The target was an ATP-dependent DNA ligase from Paenibacillus, possibly just one domain of it: MKIKNFKTIDAIILGYRTEPQFGLVLGLHFKTVRYKPVGIVEFGFRVDDKRAFLEIAKQIQTRIDKKTYWIEPMLCCQIQYLERTDQHQLRTTIFKGFLFDKDPENCYWTY

The starting design was a nanobody, numbered here straight along its chain: QVQLVESGGGLVQPGRSLRLSCAASGYILRRGYSAWYRQAPGKQRELVASIIRGGLTAYADSVKGRFTISRDNGKNTVYLQMNSLKPEDTAVYYCNVGYREYWGQGTQVTVSS

A model of the two together, with the target as the first chain:
């Protein structure tokens, strides 16, 4: 039996999806690329999280593309994950909470 | 320590107005999340209005056009202006700061003839 250690990172919310299930599109800053998509989180939301988020997110929607509602990147969240891929994606992500006072400019891919 | 001082509740007739206030200390409202929730007897607590950094606001459909959330950053106080009150607005109203983290004691609003 292997013991799995989740890691934690603060990510930018770039957008959301509502189908087939609610999910947040996550972004991070890299050395030369800003606001890069690094995965989607679909698990860990409490009953009220979706409603609280959607009430705000509709006001800052920029476009819809491939069923993703893209938003101005003003909001951050805390994410747990098990691993990172060679393509800089976060896998096995769990939503831990919104970080309303976190500045999106401070959400970096940690090496 | 975060402290929240709520005021403004009461008994009023339908069609009248009330203004709720929530003065915060130990939490800077300008950078964070502030909201008013309400809970009527036999119902779950529901979001009424919220305001976040940048001044973005959100409202429950049942109160849009009648209620206004606002914030005075100099006084670190969040307000709920409640106009055209209806009996259906009767509830205990709660101030929340820090996105469900800190709660006021609640203030009763009763709209009745």
């Amino acid at each position: 039996m292997k013991i799995k250690n989740f890691k934690t990172i603060d990510a930018i919310i770039l957008g959301y999806r509502t189908e087939p299930q609610f999910g947040l599109v996550l972004g991070l800053h890299f050395k030369t690329v800003r606001y890069k998509p690094v995965g989607i989180v679909e698990f860990g939301f409490r009953v009220d999280d979706k409603r609280a988020f959607l009430e705000i997110a509709k006001q800052i929607q920029t476009r819809i593309d491939k069923k993703t509602y893209w938003i101005e990147p003003m909001l951050c969240c805390q994410i747990q994950y098990l691993e990172r891929t060679d393509q800089h994606q976060l896998r096995t992500t769990i939503f831990k909470g919104f970080l309303f006072d976190k500045d999106p400019e401070n959400c970096y891919w940690t090496y | 320590q975060v402290q929240l001082v709520e005021s403004g509740g009461g008994l009023v007739q339908p069609g009248r107005s009330l203004r709720l206030s929530c003065a915060a200390s130990g939490y800077i409202l300008r950078r964070g999340y502030s909201a008013w929730y309400r809970q009527a007897p036999g119902k779950q607590r529901e979001l009424v209005a919220s305001i976040i950094r940048g001044g973005l606001t959100a409202y429950a459909d049942s109160v849009k056009g009648r209620f206004t959330i606002s914030r005075d950053n100099g006084k670190n106080t969040v307000y709920l202006q409640m106009n055209s009150l209806k009996p259906e607005d009767t509830a205990v109203y709660y101030c929340n700061v820090g996105y469900r983290e800190y709660w006021g004691q609640g203030t009763q609003v009763t709209v009745s003839s």

The nanobody's CDR2 lay against the target's Glu55, Ile56, Gln59 and Met74 and reached the backbone of Lys102, while CDR3 met Asp48, Asp49, Ala52 and Phe98. All three CDRs touched the target's Phe100. Every structure and binding outcome here was computed, not measured.

## Y33L and R53N

The binder's Tyr33, in CDR1, rested on the target's Phe100, and its Arg53, in CDR2, hydrogen-bonded to the backbone of Lys102. With Y33L and R53N, the predicted outcome was a steep decline. No reliable pose emerged. Losing an aromatic ring, arginine's reach, or both could have been responsible.

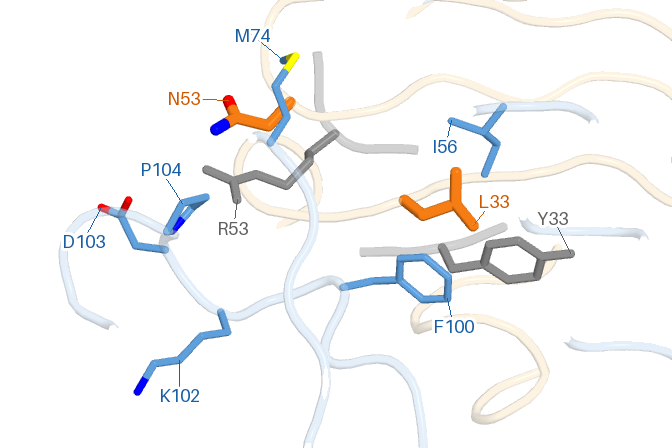
Y33L and R53N near the target's Phe100 and Lys102, with old side chains gray, new ones orange and target residues blue. The close-ups each come from a single predicted structure, whose polar contacts are dashed; the text follows the consensus of the predictions, so the two can differ.

## R53M and A58Y

R53M replaced that same arginine, and A58Y enlarged a CDR2 alanine lying against the target's helical Glu55. This variant was predicted to bind far more weakly than the current lead, and could not be placed confidently. Methionine's side chain cannot donate arginine's hydrogen bond, and tyrosine may have crowded the helix.

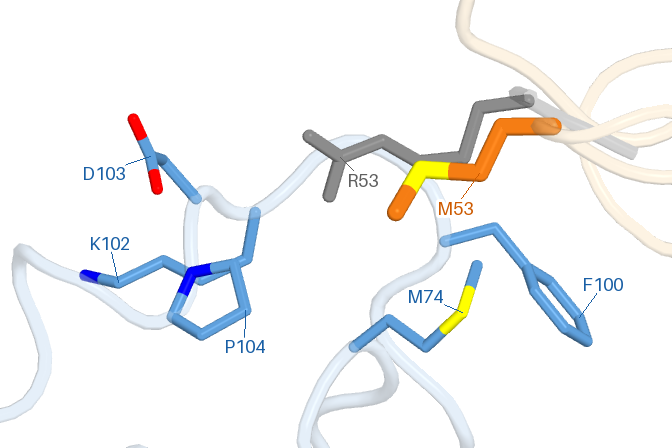
R53M near the target's Phe100 and Lys102.

## L56E

The binder's Leu56, in CDR2, leaned on the target's Met74. Swapping in L56E left a much weaker predicted binder, with no settled pose. A carboxylate probably suited this greasy patch poorly.

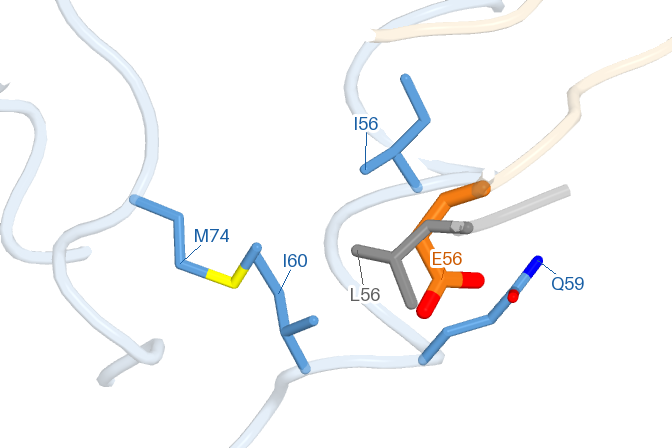
L56E beside the target's Ile56, Ile60 and Met74.

## L56F and A58K

L56F and A58K changed the binder residues touching the target's Met74 and Glu55, respectively. The computed verdict was a heavy loss. The pose was uncertain, so nothing showed lysine pairing with the glutamate. Either side chain may have been too large.

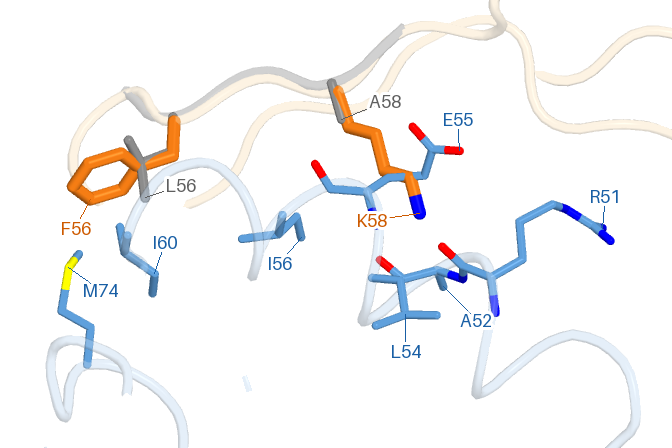
L56F and A58K near the target's Glu55 and Met74, with the variant laid onto the earlier pose.

## R100Y

The binder's Arg100, in CDR3, formed a salt bridge with the target's Asp48, although it sat near the like-charged Arg46. R100Y seemed to hurt predicted binding, and gave no dependable pose. The salt bridge may have been worth more than relief from the repulsion.

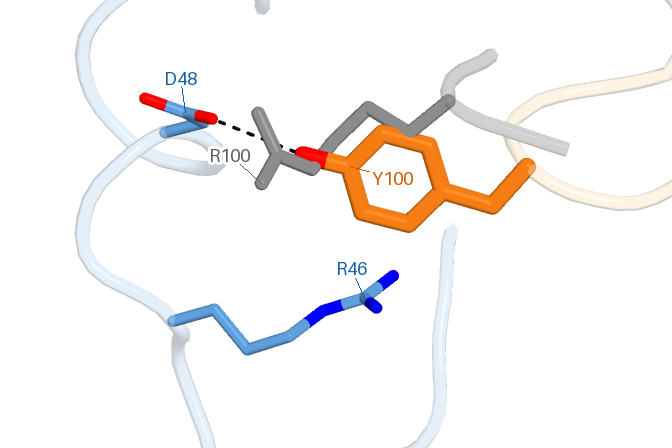
R100Y beside the target's Arg46 and Asp48.

## I52L and Y99R

Next came I52L and Y99R. The binder's Ile52, in CDR2, touched the target's Ile56 and Phe100; its Tyr99, in CDR3, hydrogen-bonded to Asp49 and nestled against Ala52, Phe98 and Phe100. Modelled binding was far weaker than the current lead's, with no clear pose. Either swap could have disturbed this hydrophobic cluster.

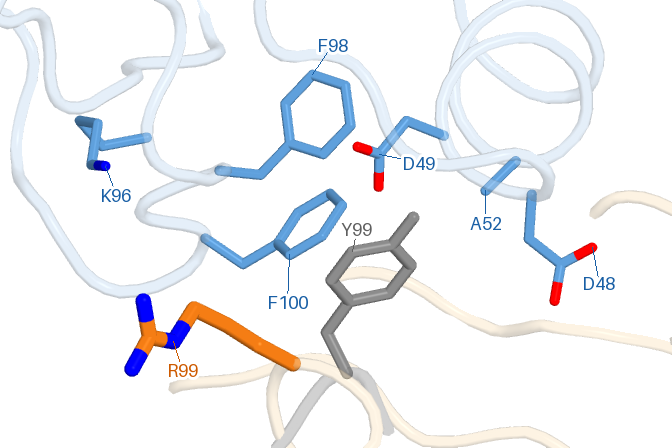
Y99R near the target's Asp49, Phe98 and Phe100, with the variant laid onto the earlier pose.

## Y99N

Y99N changed that well-connected tyrosine alone. The predicted result was a decline, and the pose was unresolved. Asparagine can hydrogen-bond, but it probably could not both reach the target's Asp49 and cover the phenylalanines.

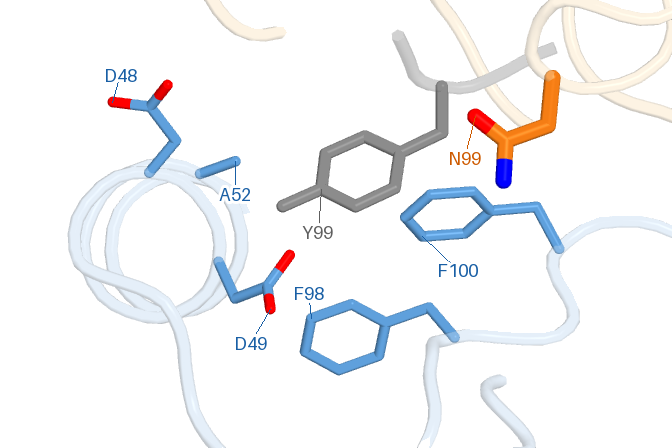
Y99N near the target's Asp49, Phe98 and Phe100.

## Y33F and Y59A

Y33F removed the hydroxyl from the binder's ring on the target's Phe100, while Y59A trimmed a CDR2 tyrosine that grazed Glu55. This variant was expected to bind more weakly than the current lead. Both contacts persisted, so they did not explain the drop.

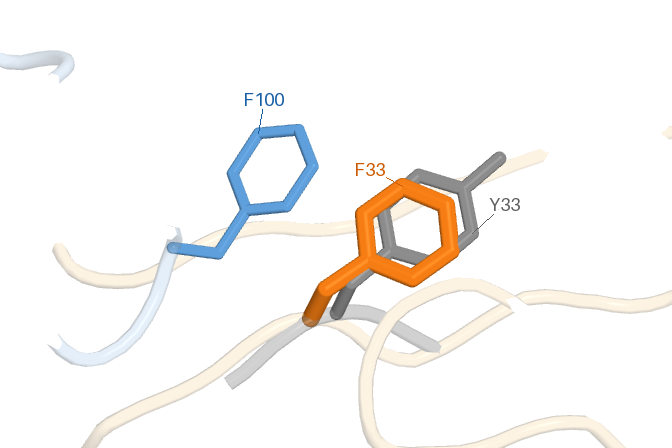
Y33F against the target's Phe100.

## Y33A

Y33A, on its own, removed the ring that met the target's Phe100. The nanobody ended up a weaker predicted binder, without a trustworthy pose. That suggested the tyrosine supplied packing a methyl group could not.

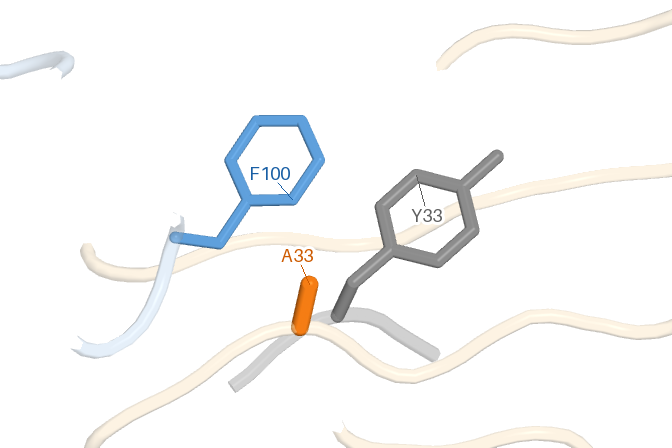
Y33A beside the target's Phe100.

## Y33M and A58W

Y33M and A58W revisited the binder's contacts with the target's Phe100 and Glu55. The prediction was a large loss, and no convincing pose was found. Flexible methionine may have replaced the ring poorly, or tryptophan may not have fitted against the helix.

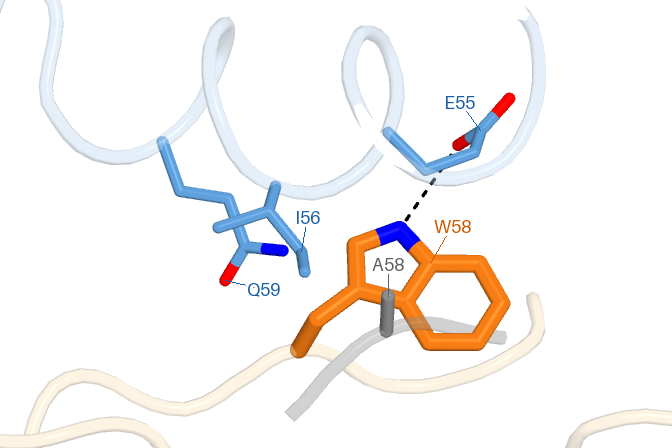
A58W near the target's Glu55, Ile56 and Gln59.

## R30S and G54F

R30S, in CDR1, and G54F, in CDR2, changed two binder residues with no steady target contact. The pair seemed to help predicted binding, and this variant became the current lead. Ser30 made no steady contact either, but Phe54 settled on the target's Met74, while the binder's Leu56 shifted from Met74 to Gln59. An aromatic ring against methionine was a plausible source of the gain, though neither swap was tested alone.

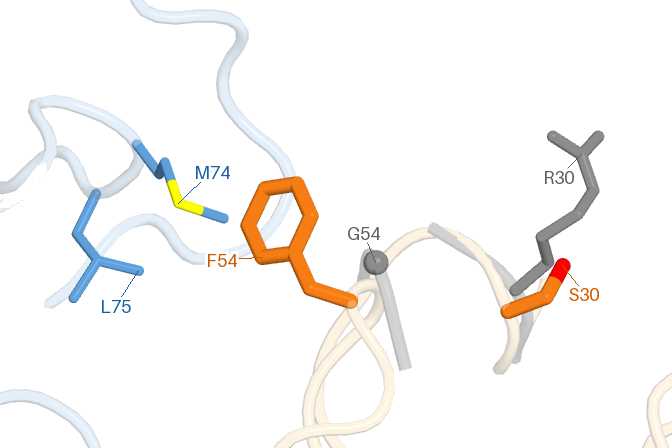
G54F and R30S, with the target's Met74 and Leu75.

## R31P and R53S

R31P replaced a CDR1 arginine that brushed the target's Phe100 and Asp101. R53S replaced the one now hydrogen-bonding to the backbones of both Phe100 and Lys102. Predicted binding was far weaker than the current lead's, and the pose was uncertain. Serine was probably too short for those bonds, and proline may have distorted CDR1.

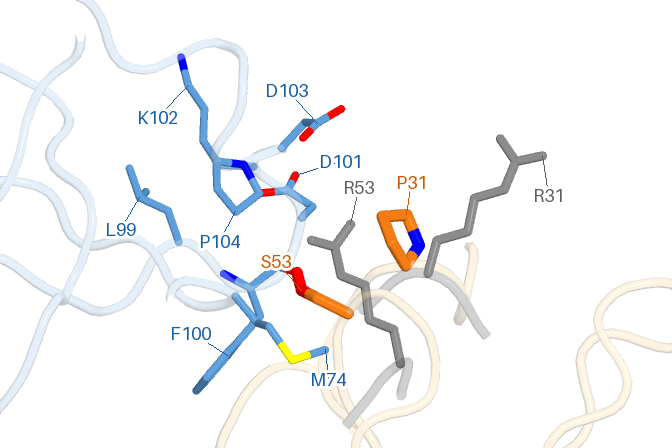
R31P and R53S near the target's Phe100, Asp101 and Lys102.

## G98R

The binder's Gly98, in CDR3, had no lasting contact with the target. With G98R, the predicted outcome was an improvement, and the swap joined R30S and G54F in the current lead. Arg98 formed a salt bridge with the target's Asp101, which likely explained the gain: a long, positive side chain could reach an acid that glycine could not.

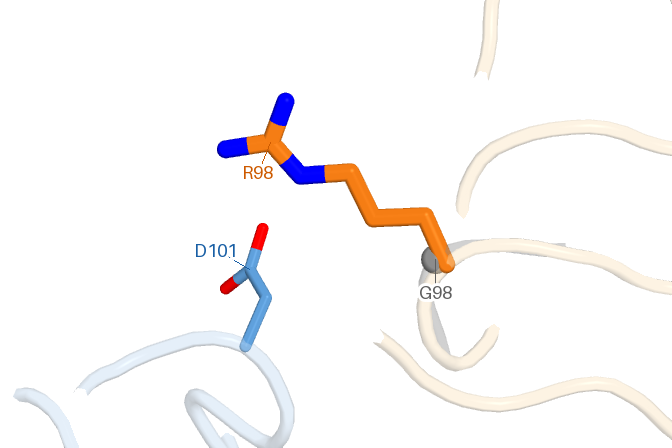
G98R with the target's Asp101.

## A58S

A58S added a hydroxyl to the binder's alanine against the target's Glu55. This variant was predicted to bind about as strongly as the current lead, which stayed in place. Serine kept the contact, apparently small enough to fit but adding little.

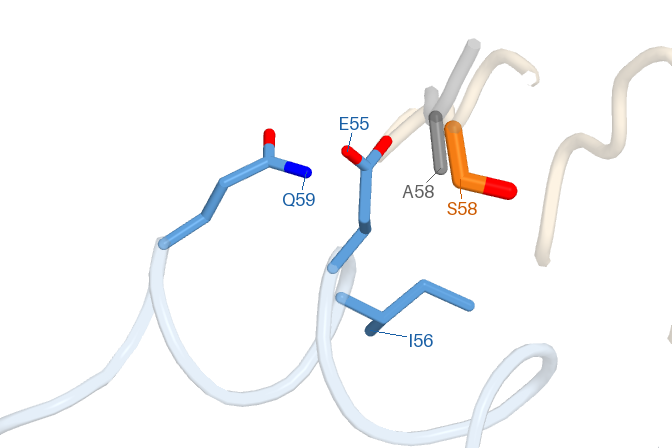
A58S near the target's Glu55 and Gln59.

## A58P

A58P put proline at the same spot beside the target's Glu55. The result was a far weaker predicted binder. Pro58 lay on the target's Ile56 instead. The binder's Thr57 lost its backbone hydrogen bond to Gln59, Arg53 lost its bond to Phe100, and framework Leu47 left Ala52. New contacts, from the binder's Tyr33 to Asp101 and Arg53 to Asp101 and Asp103, apparently did not compensate. Proline's rigid backbone probably shifted the fit.

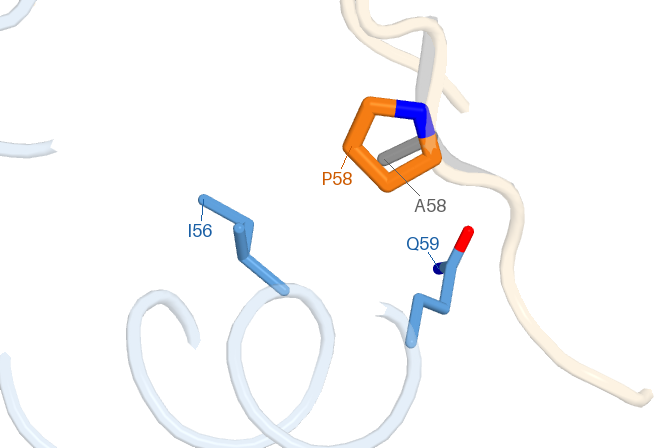
A58P near the target's Ile56 and Gln59, with the old binder laid onto the new pose.

## T57P

T57P replaced the CDR2 threonine whose backbone hydrogen-bonded to the target's Gln59. The computed verdict was roughly neutral, and the current lead stood. The bond survived, presumably through the carbonyl, since proline has no backbone hydrogen to donate.

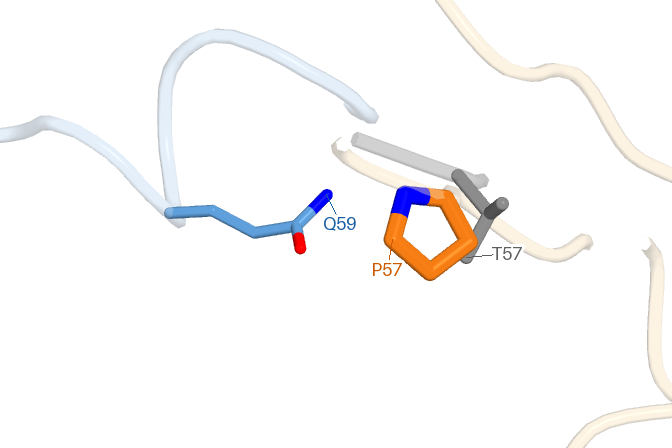
T57P beside the target's Gln59.

## R31L and Y33R

R31L changed the binder's glancing contact with the target's Phe100 and Asp101, and Y33R replaced its ring on Phe100. Together they seemed to hurt predicted binding badly. Both positions kept their contacts, but the binder's Arg53 lost its hydrogen bond to the Phe100 backbone. A positive charge at position 33 may have unsettled that arginine, though R31L could have contributed.

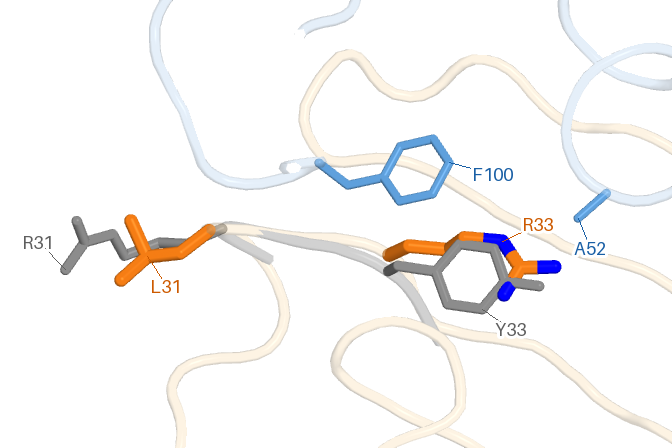
R31L and Y33R, with the target's Ala52 and Phe100.

## L56I and Y59L

L56I changed a binder leucine by then resting on the target's Ile56, and Y59L replaced the tyrosine skimming Glu55. Predicted binding was stronger than the current lead's, and both swaps were kept. The binder's new Ile56 lay against the target's Gln59, while Leu59 still only grazed Glu55. Isoleucine may have fitted the helix better, but the contacts did not settle which swap helped.

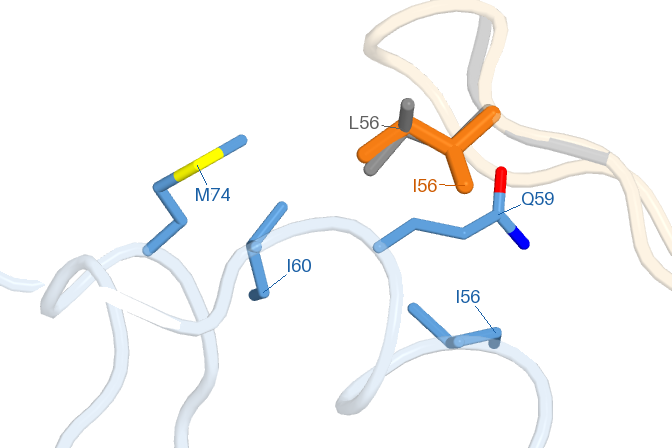
L56I among the target's Ile56, Gln59, Ile60 and Met74.

## What the predictions favored

The best design carried R30S, G54F, L56I, Y59L and G98R: QVQLVESGGGLVQPGRSLRLSCAASGYILSRGYSAWYRQAPGKQRELVASIIRFGITALADSVKGRFTISRDNGKNTVYLQMNSLKPEDTAVYYCNVRYREYWGQGTQVTVSS

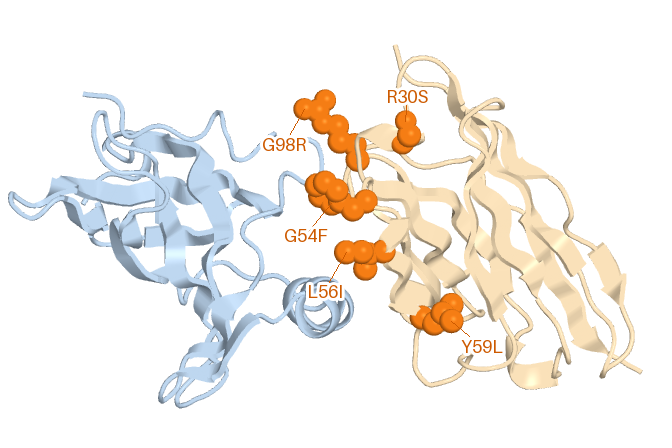
The final complex, with the target pale blue, the binder pale orange and side chains that differ from the start as orange spheres.

This design had a confidently modelled interface and was predicted to bind far better than the start.

The predictions favored a hydrophobic core around the target's Phe100, supplied by the binder's Tyr33, Ile52 and Tyr99, with Tyr99 also hydrogen-bonding to Asp49. Around that core, they favored long, positive side chains on the binder: Arg53 for the backbone of Lys102, and Arg98 for Asp101. The binder's Arg100 also did better than tyrosine, although in the final model it lay against Arg46 without its Asp48 salt bridge.

Along CDR2, the preferred pattern was an aromatic ring at 54 for the target's Met74, an aliphatic residue at 56 and a backbone hydrogen bond from 57 for Gln59, and alanine or serine at 58 against Glu55.

The changes to avoid were stripping the rings from binder positions 33 and 99, and putting an acid at 56 or proline at 58. Replacing Arg53 or adding bulk at 58 also fared badly in every prediction, though always alongside another swap.